Reshaping a minibinder against ParE

The target was the plasmid stabilization protein ParE from Planctomycetia, or possibly one domain of it. Its binding site combined hydrophobic side chains on a set of strands, a tryptophan in a nearby loop and several arginines. All structures were computed, and every statement about binding is a prediction drawn from the modeled interface rather than a measurement.

Target sequence: MSLRALMTPRADADIDAQVMWLARQSTDVASQFFDAVRSTIEEIVTNPESGTTWESDDLMEAVSSVQYRKVHRFPKHLVFYATRPDHIRILRVLHGARNITASMTQDD

Starting binder, 87 residues: MSEEEERSLKELKEIYEKYKEYVEDPEKVLELIDDEDEKEFVSQGLKFLKKVVESPDAAKKAPEYIVLFRALAEFLKEIEAEAEARR

A model of the two together, with the target as the first chain:
Amino acid sequence: MSLRALMTPRADADIDAQVMWLARQSTDVASQFFDAVRSTIEEIVTNPESGTTWESDDLMEAVSSVQYRKVHRFPKHLVFYATRPDHIRILRVLHGARNITASMTQDD
Amino acid sequence: MSEEEERSLKELKEIYEKYKEYVEDPEKVLELIDDEDEKEFVSQGLKFLKKVVESPDAAKKAPEYIVLFRALAEFLKEIEAEAEARR
Repeated sequence: MSLRALMTPRADADIDAQVMWLARQSTDVASQFFDAVRSTIEEIVTNPESGTTWESDDLMEAVSSVQYRKVHRFPKHLVFYATRPDHIRILRVLHGARNITASMTQDD
Repeated sequence: MSEEEERSLKELKEIYEKYKEYVEDPEKVLELIDDEDEKEFVSQGLKFLKKVVESPDAAKKAPEYIVLFRALAEFLKEIEAEAEARR
């Protein structure tokens, strides 16, 4: 039995905004980002428990269902998701820095 | 204290001061959120923000977690804007 990833409106808007910003500079980079986000979501669906929780220290991690993972090839972007019994909710796709142009997310 | 620790701690404290009323009374913002997963994201974020700020090693923890608190701050800003638009 396989889980599905369901996108929230906020997550869709996050992705659209970043793709549009990158496309102003390079349509290839924008396409790579979109593919990387999709690939990252596929891995989340396959292994949702491997993400990082809010509390990485010694306390109540078992209570939190919200986790995040870095976007492949774009590690300054994070995918935030919640695990539900029958699906994965993709909540946000956010950049750790406010100025995307300055960050240059293409390096490996 | 390193330069990165100083910058991150300053930003962490700025986020905390801006949203301190929600940290102390989360229901003020949680009642504005319809989605249960989004409520959990915000609720856990506010709890963790308080824990890190009050930690004796906040300066060491700030660089480690500042990206998560930026995500929280962006979400809180959007929630406030949406609530204002509904008035």

The binder met ParE mainly through its third and fourth helices. Its Phe41, Phe48 and Leu68 gathered around target Trp54, while its acidic side chains paired with target arginines.

The first variant, p.Asp37Tyr with p.Tyr65Gln, left predicted binding about the same. In helix 3, binder Asp37 had formed salt bridges with target Arg84 and Arg89. Tyrosine lay against both and hydrogen-bonded to target His87, perhaps an even trade. Binder position 65 made no steady contact either way.

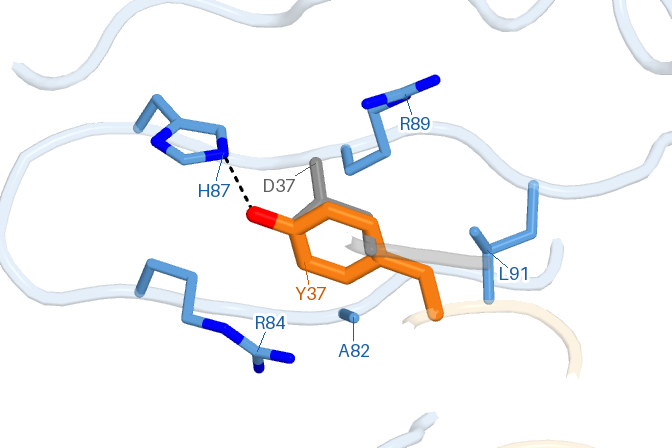
Binder p.Asp37Tyr is shown with the old side chain gray, the new one orange, and target Arg84, His87 and Arg89 blue. The close-ups each come from a single predicted structure, whose polar contacts are dashed; a bond that most other predictions lack is treated as absent in the text.

The substitution p.Phe48His also made no appreciable predicted difference. This helix 3 position stopped touching target Glu55 but stayed against Trp54, suggesting that a smaller, more polar ring could serve.

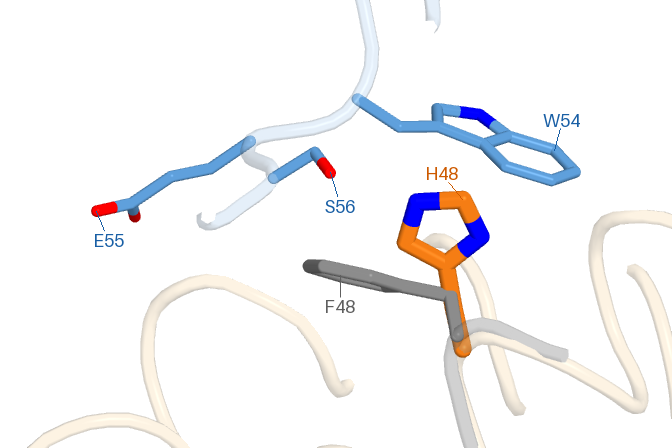
Binder p.Phe48His appears beside target Trp54, Glu55 and Ser56.

In helix 4, p.Leu68Met brought a predicted gain and became the working design. Methionine touched the same target residues as leucine, Trp54, Tyr68 and Phe80, so its flexible chain may simply have fitted those rings better. Binder Lys61 also gained a salt bridge to target Asp58.

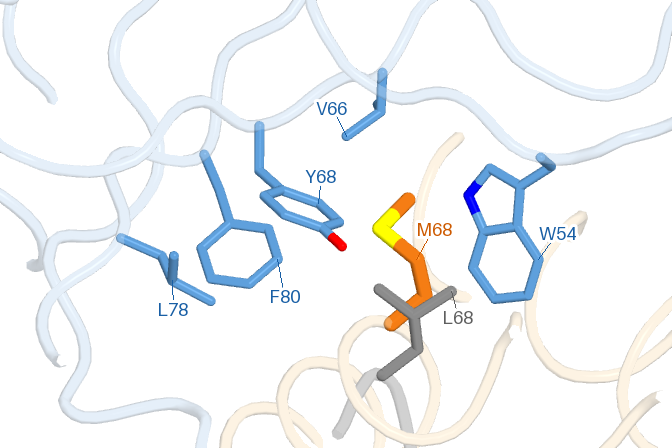
Binder p.Leu68Met sits among target Trp54, Tyr68, Leu78 and Phe80.

Pairing p.Phe48Leu with p.Lys51Glu left the prediction essentially unchanged. Both helix 3 positions lost contact with target Leu59, and the glutamate sat near the similarly charged target Asp58. Leucine still reached target Trp54, which may have limited the cost.

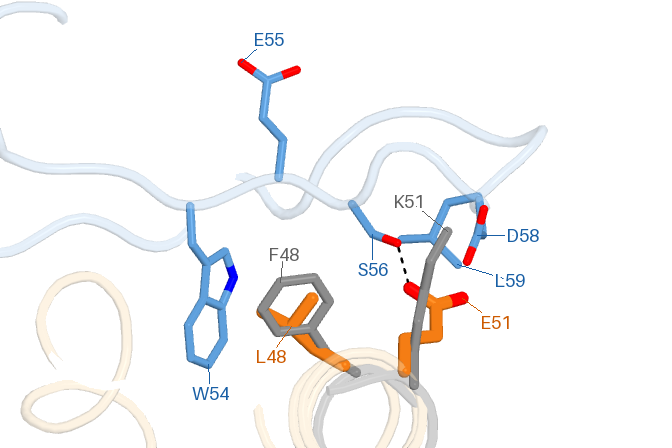
Binder p.Phe48Leu and p.Lys51Glu are shown with target Trp54, Asp58 and Leu59.

The variant carrying p.Lys51Ser and p.Arg70Val was a poorer predicted binder. Serine kept the contact with target Leu59. In helix 4, binder Arg70 had touched target Ile100 and hydrogen-bonded to the backbone of Gly96, whereas valine rested against target Arg98. Losing that bond may have mattered here, though neither substitution was tested alone.

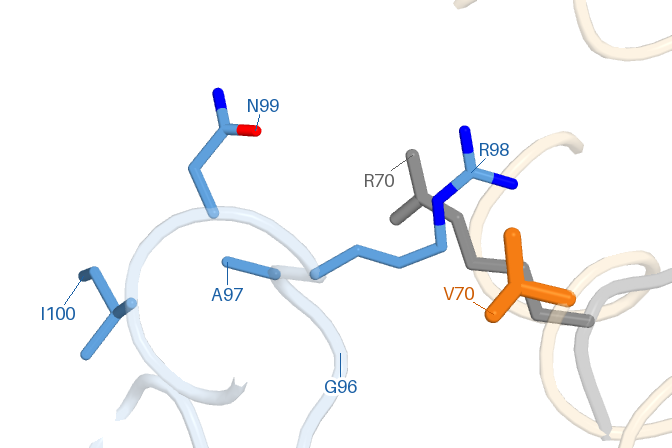
Binder p.Arg70Val lies near target Gly96, Arg98 and Ile100.

Together, p.Gln44Asn and p.Phe48Tyr were predicted to weaken binding. In helix 3, binder Gln44 had leaned on target Val63, but the shorter asparagine only grazed target Trp54 and Ser64. Tyrosine added a hydrogen bond to the Trp54 backbone, apparently too little compensation, as binder Glu40 and Glu78 also lost salt bridges to target Arg84 and Arg92.

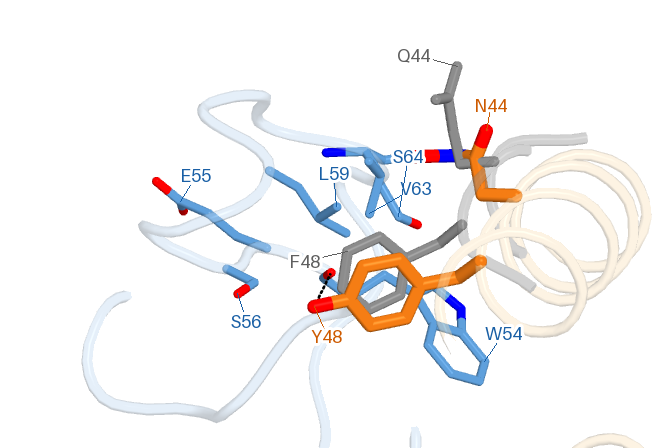
Binder p.Gln44Asn and p.Phe48Tyr appear with target Trp54, Leu59, Val63 and Ser64.

Combining p.Gln44Met with p.Val67Tyr produced a better predicted binder, and both were carried forward. The methionine only brushed target Ala62 and Ser64. In helix 4, the larger tyrosine kept valine's contacts with target Tyr68 and Leu78 and extended to Gly96. That extra coverage may have helped, as may a new salt bridge between binder Glu11 and target Arg98.

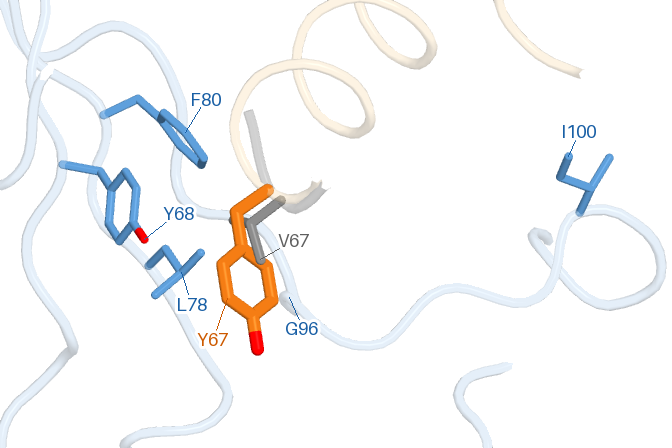
Binder p.Val67Tyr is shown beside target Tyr68, Leu78 and Gly96.

Introducing p.Ala71Lys and p.Glu82Lys caused a large predicted loss, and the binder could not be placed reliably. In helix 4, binder Ala71 had nestled against target Phe80, and binder Glu82 had paired with target Arg10. Lysine plausibly crowded the first site and repelled the second, although there were no dependable new contacts to confirm this.

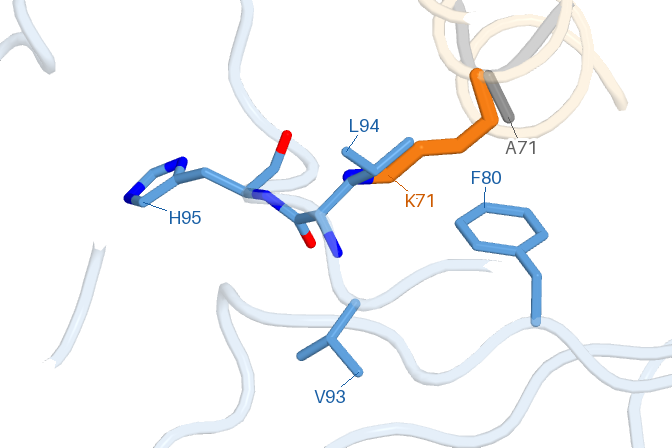
Binder p.Ala71Lys is laid onto the earlier design's pose beside target Phe80, Val93, Leu94 and His95.

The substitutions p.Phe41Met and p.Glu64Lys were predicted to strengthen binding and entered the working design. In helix 3, phenylalanine had touched target Val66 and Leu91. With the binder shifted, methionine reached target Trp54, Val66, Phe80 and Arg92, perhaps because it could bend where a ring could not. Binder position 64 had no steady contact before or after, but its charge reversal could also have contributed.

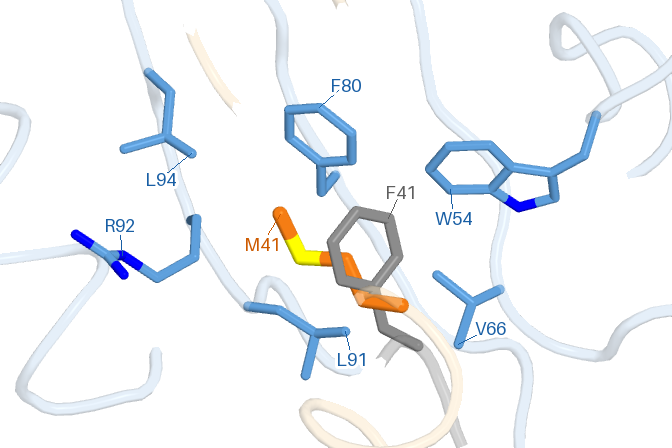
Binder p.Phe41Met sits among target Trp54, Val66, Phe80 and Arg92.

With p.Asp37Thr and p.Phe48Arg, the variant was a far poorer predicted binder, with no trustworthy placement on ParE. Threonine removed the charge that had paired with target Arg84 and Arg89, and arginine put a charge where phenylalanine had covered target Trp54 and Leu59. Since tyrosine had earlier been tolerated at binder position 37, lost salt bridges alone seemed an incomplete explanation.

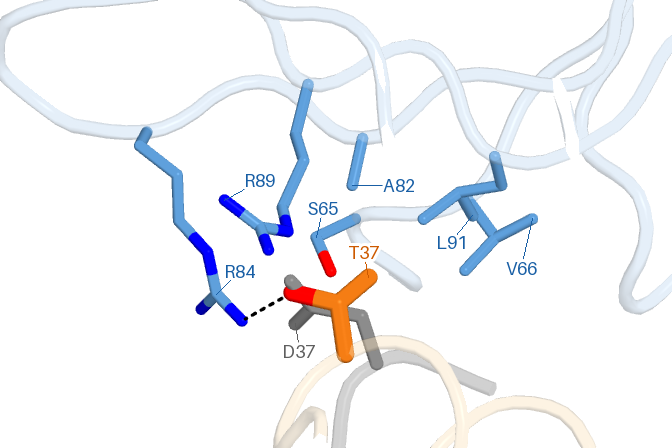
Binder p.Asp37Thr appears with target Ala82, Arg84, Arg89 and Leu91.

Next, p.Phe75Trp with p.Glu82Gln gave a large predicted loss. In helix 4, tryptophan kept phenylalanine's contact with target Arg92 and added Phe80 and Leu94. Glutamine reduced the salt bridge with target Arg10 to a hydrogen bond, and binder Lys61 lost its pairing with target Asp58.

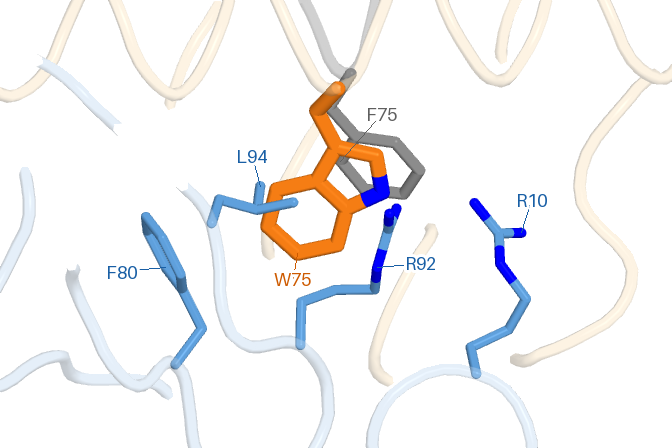
Binder p.Phe75Trp is shown with target Arg10, Phe80, Arg92 and Leu94.

On its own, p.Phe75Trp was also predicted to weaken binding greatly, so the glutamine was not needed for a loss. The larger ring made the same added contacts, but the binder shifted, its Met41 left target Arg92, and its Glu78 approached the like charge of target Asp14. The extra bulk may have been hard to accommodate in this setting.

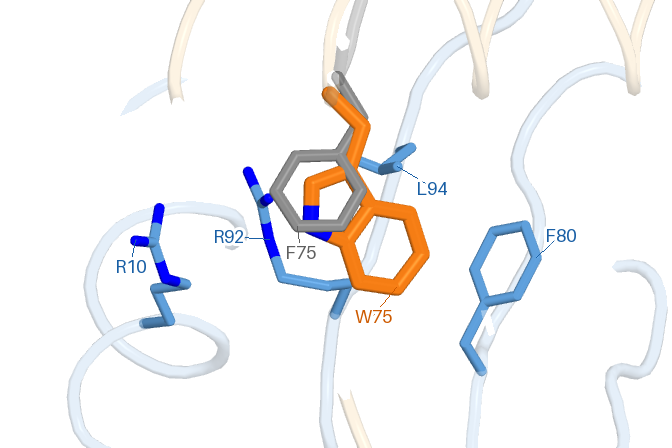
Binder p.Phe75Trp lies beside target Arg10, Phe80, Arg92 and Leu94.

The pair p.Phe48Leu and p.Met68Phe made a much poorer predicted binder. Leucine gave up the target loop around Trp54 and touched Met60 instead, while phenylalanine kept methionine's partners, target Trp54, Tyr68, Leu78 and Phe80. Leucine had been tolerated earlier, so the rigid ring at binder position 68, or the combination, may have disturbed the fit.

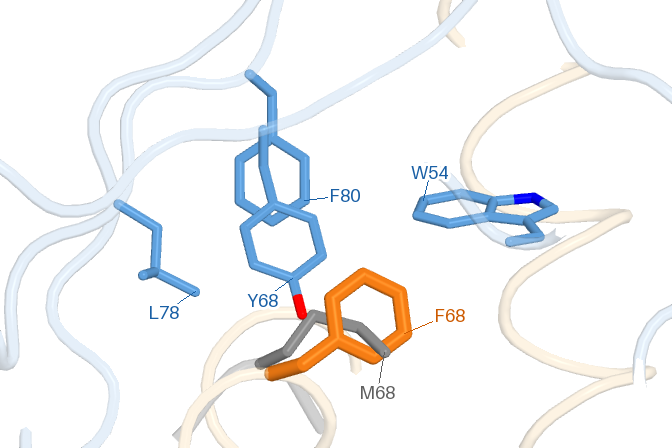
Binder p.Met68Phe sits among target Trp54, Tyr68, Leu78 and Phe80.

Joining p.Arg70Gly to p.Phe75Trp yielded a predicted gain, and this variant became the working design. Tryptophan again touched target Phe80, Arg92 and Leu94. Glycine gave up arginine's hydrogen bond to target Gly96 but also removed a positive charge near target Arg98. Only the glycine distinguished this variant from p.Phe75Trp alone, so it was responsible for the reversal, perhaps by relieving crowding or repulsion. The earlier valine variant suggested that removing this arginine was not always helpful.

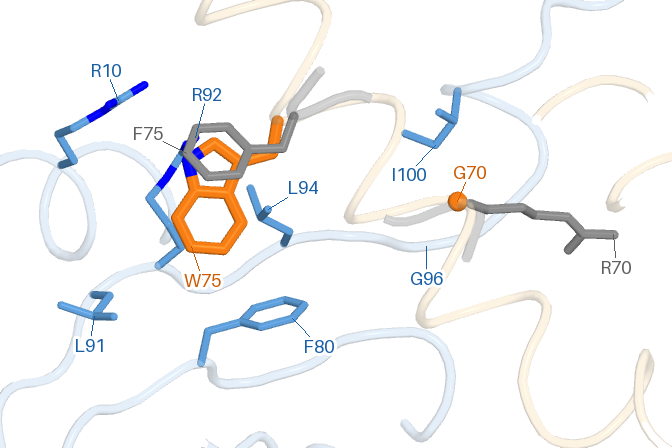
Binder p.Arg70Gly and p.Phe75Trp appear with target Phe80, Arg92, Leu94 and Gly96.

Adding p.Glu74Gln and p.Ile79Gln in helix 4 led to a predicted loss. Binder position 74 went from grazing target His95 to resting on Leu94, and binder position 79, previously without a steady partner, brushed target Arg10. The binder shifted, but these contacts did not explain the loss.

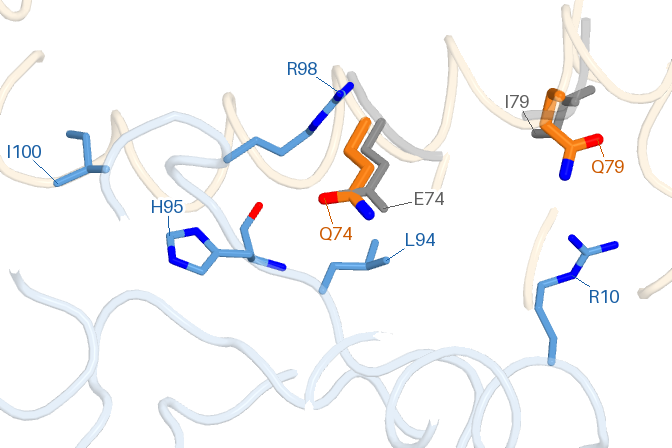
Binder p.Glu74Gln and p.Ile79Gln are shown near target Arg10, Leu94 and His95.

The variant with p.Glu31Lys and p.Lys47Arg was predicted to bind about as well as the working design and was not kept. Neither position, in helices 2 and 3 respectively, touched ParE consistently before or after.

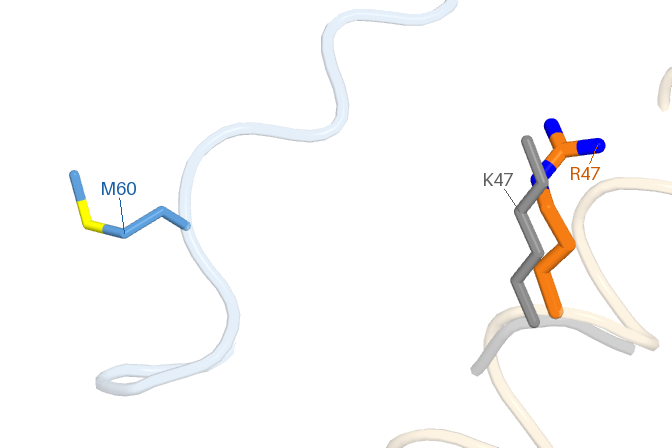
Binder p.Lys47Arg is shown with target Met60.

The best design overall therefore carried p.Phe41Met, p.Gln44Met, p.Glu64Lys, p.Val67Tyr, p.Leu68Met, p.Arg70Gly and p.Phe75Trp. It was a far better predicted binder than the start, with a confidently modeled interface.

Final sequence: MSEEEERSLKELKEIYEKYKEYVEDPEKVLELIDDEDEKEMVSMGLKFLKKVVESPDAAKKAPKYIYMFGALAEWLKEIEAEAEARR

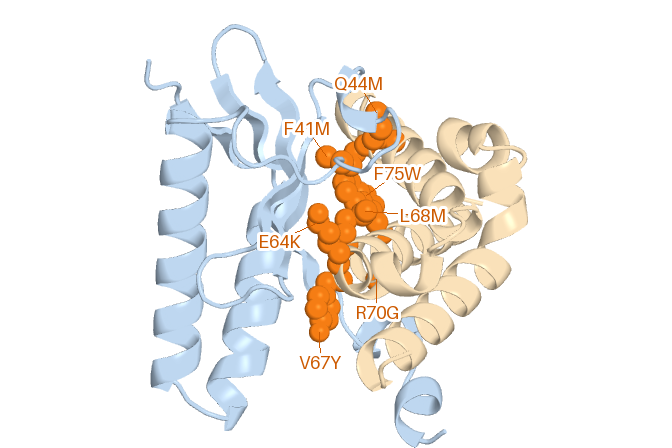
The whole final complex shows ParE in pale blue and the binder in pale orange, with side chains that differ from the start as orange spheres.

Against ParE, the predictions favored an adaptable hydrophobic center. Binder Met41 and Met68 fitted around target Trp54 and Phe80, supported by Met44, an uncharged ring at binder position 48 and a small residue at 71. Binder Tyr67 extended the contact to target Lys76 and Gly96. Around this center they favored acidic residues, with binder Asp35 and Asp37 facing target Arg89, Asp37 also reaching Arg84, binder Glu38 and Glu82 facing target Arg10, and binder Glu78 facing target Arg92.

The predictions argued against lysines at binder positions 71 and 82, arginine at 48 and phenylalanine at 68, although each was tried only as part of a pair. They also discouraged adding bulk merely to gain contacts, since tryptophan at binder position 75 was favored only alongside glycine at 70.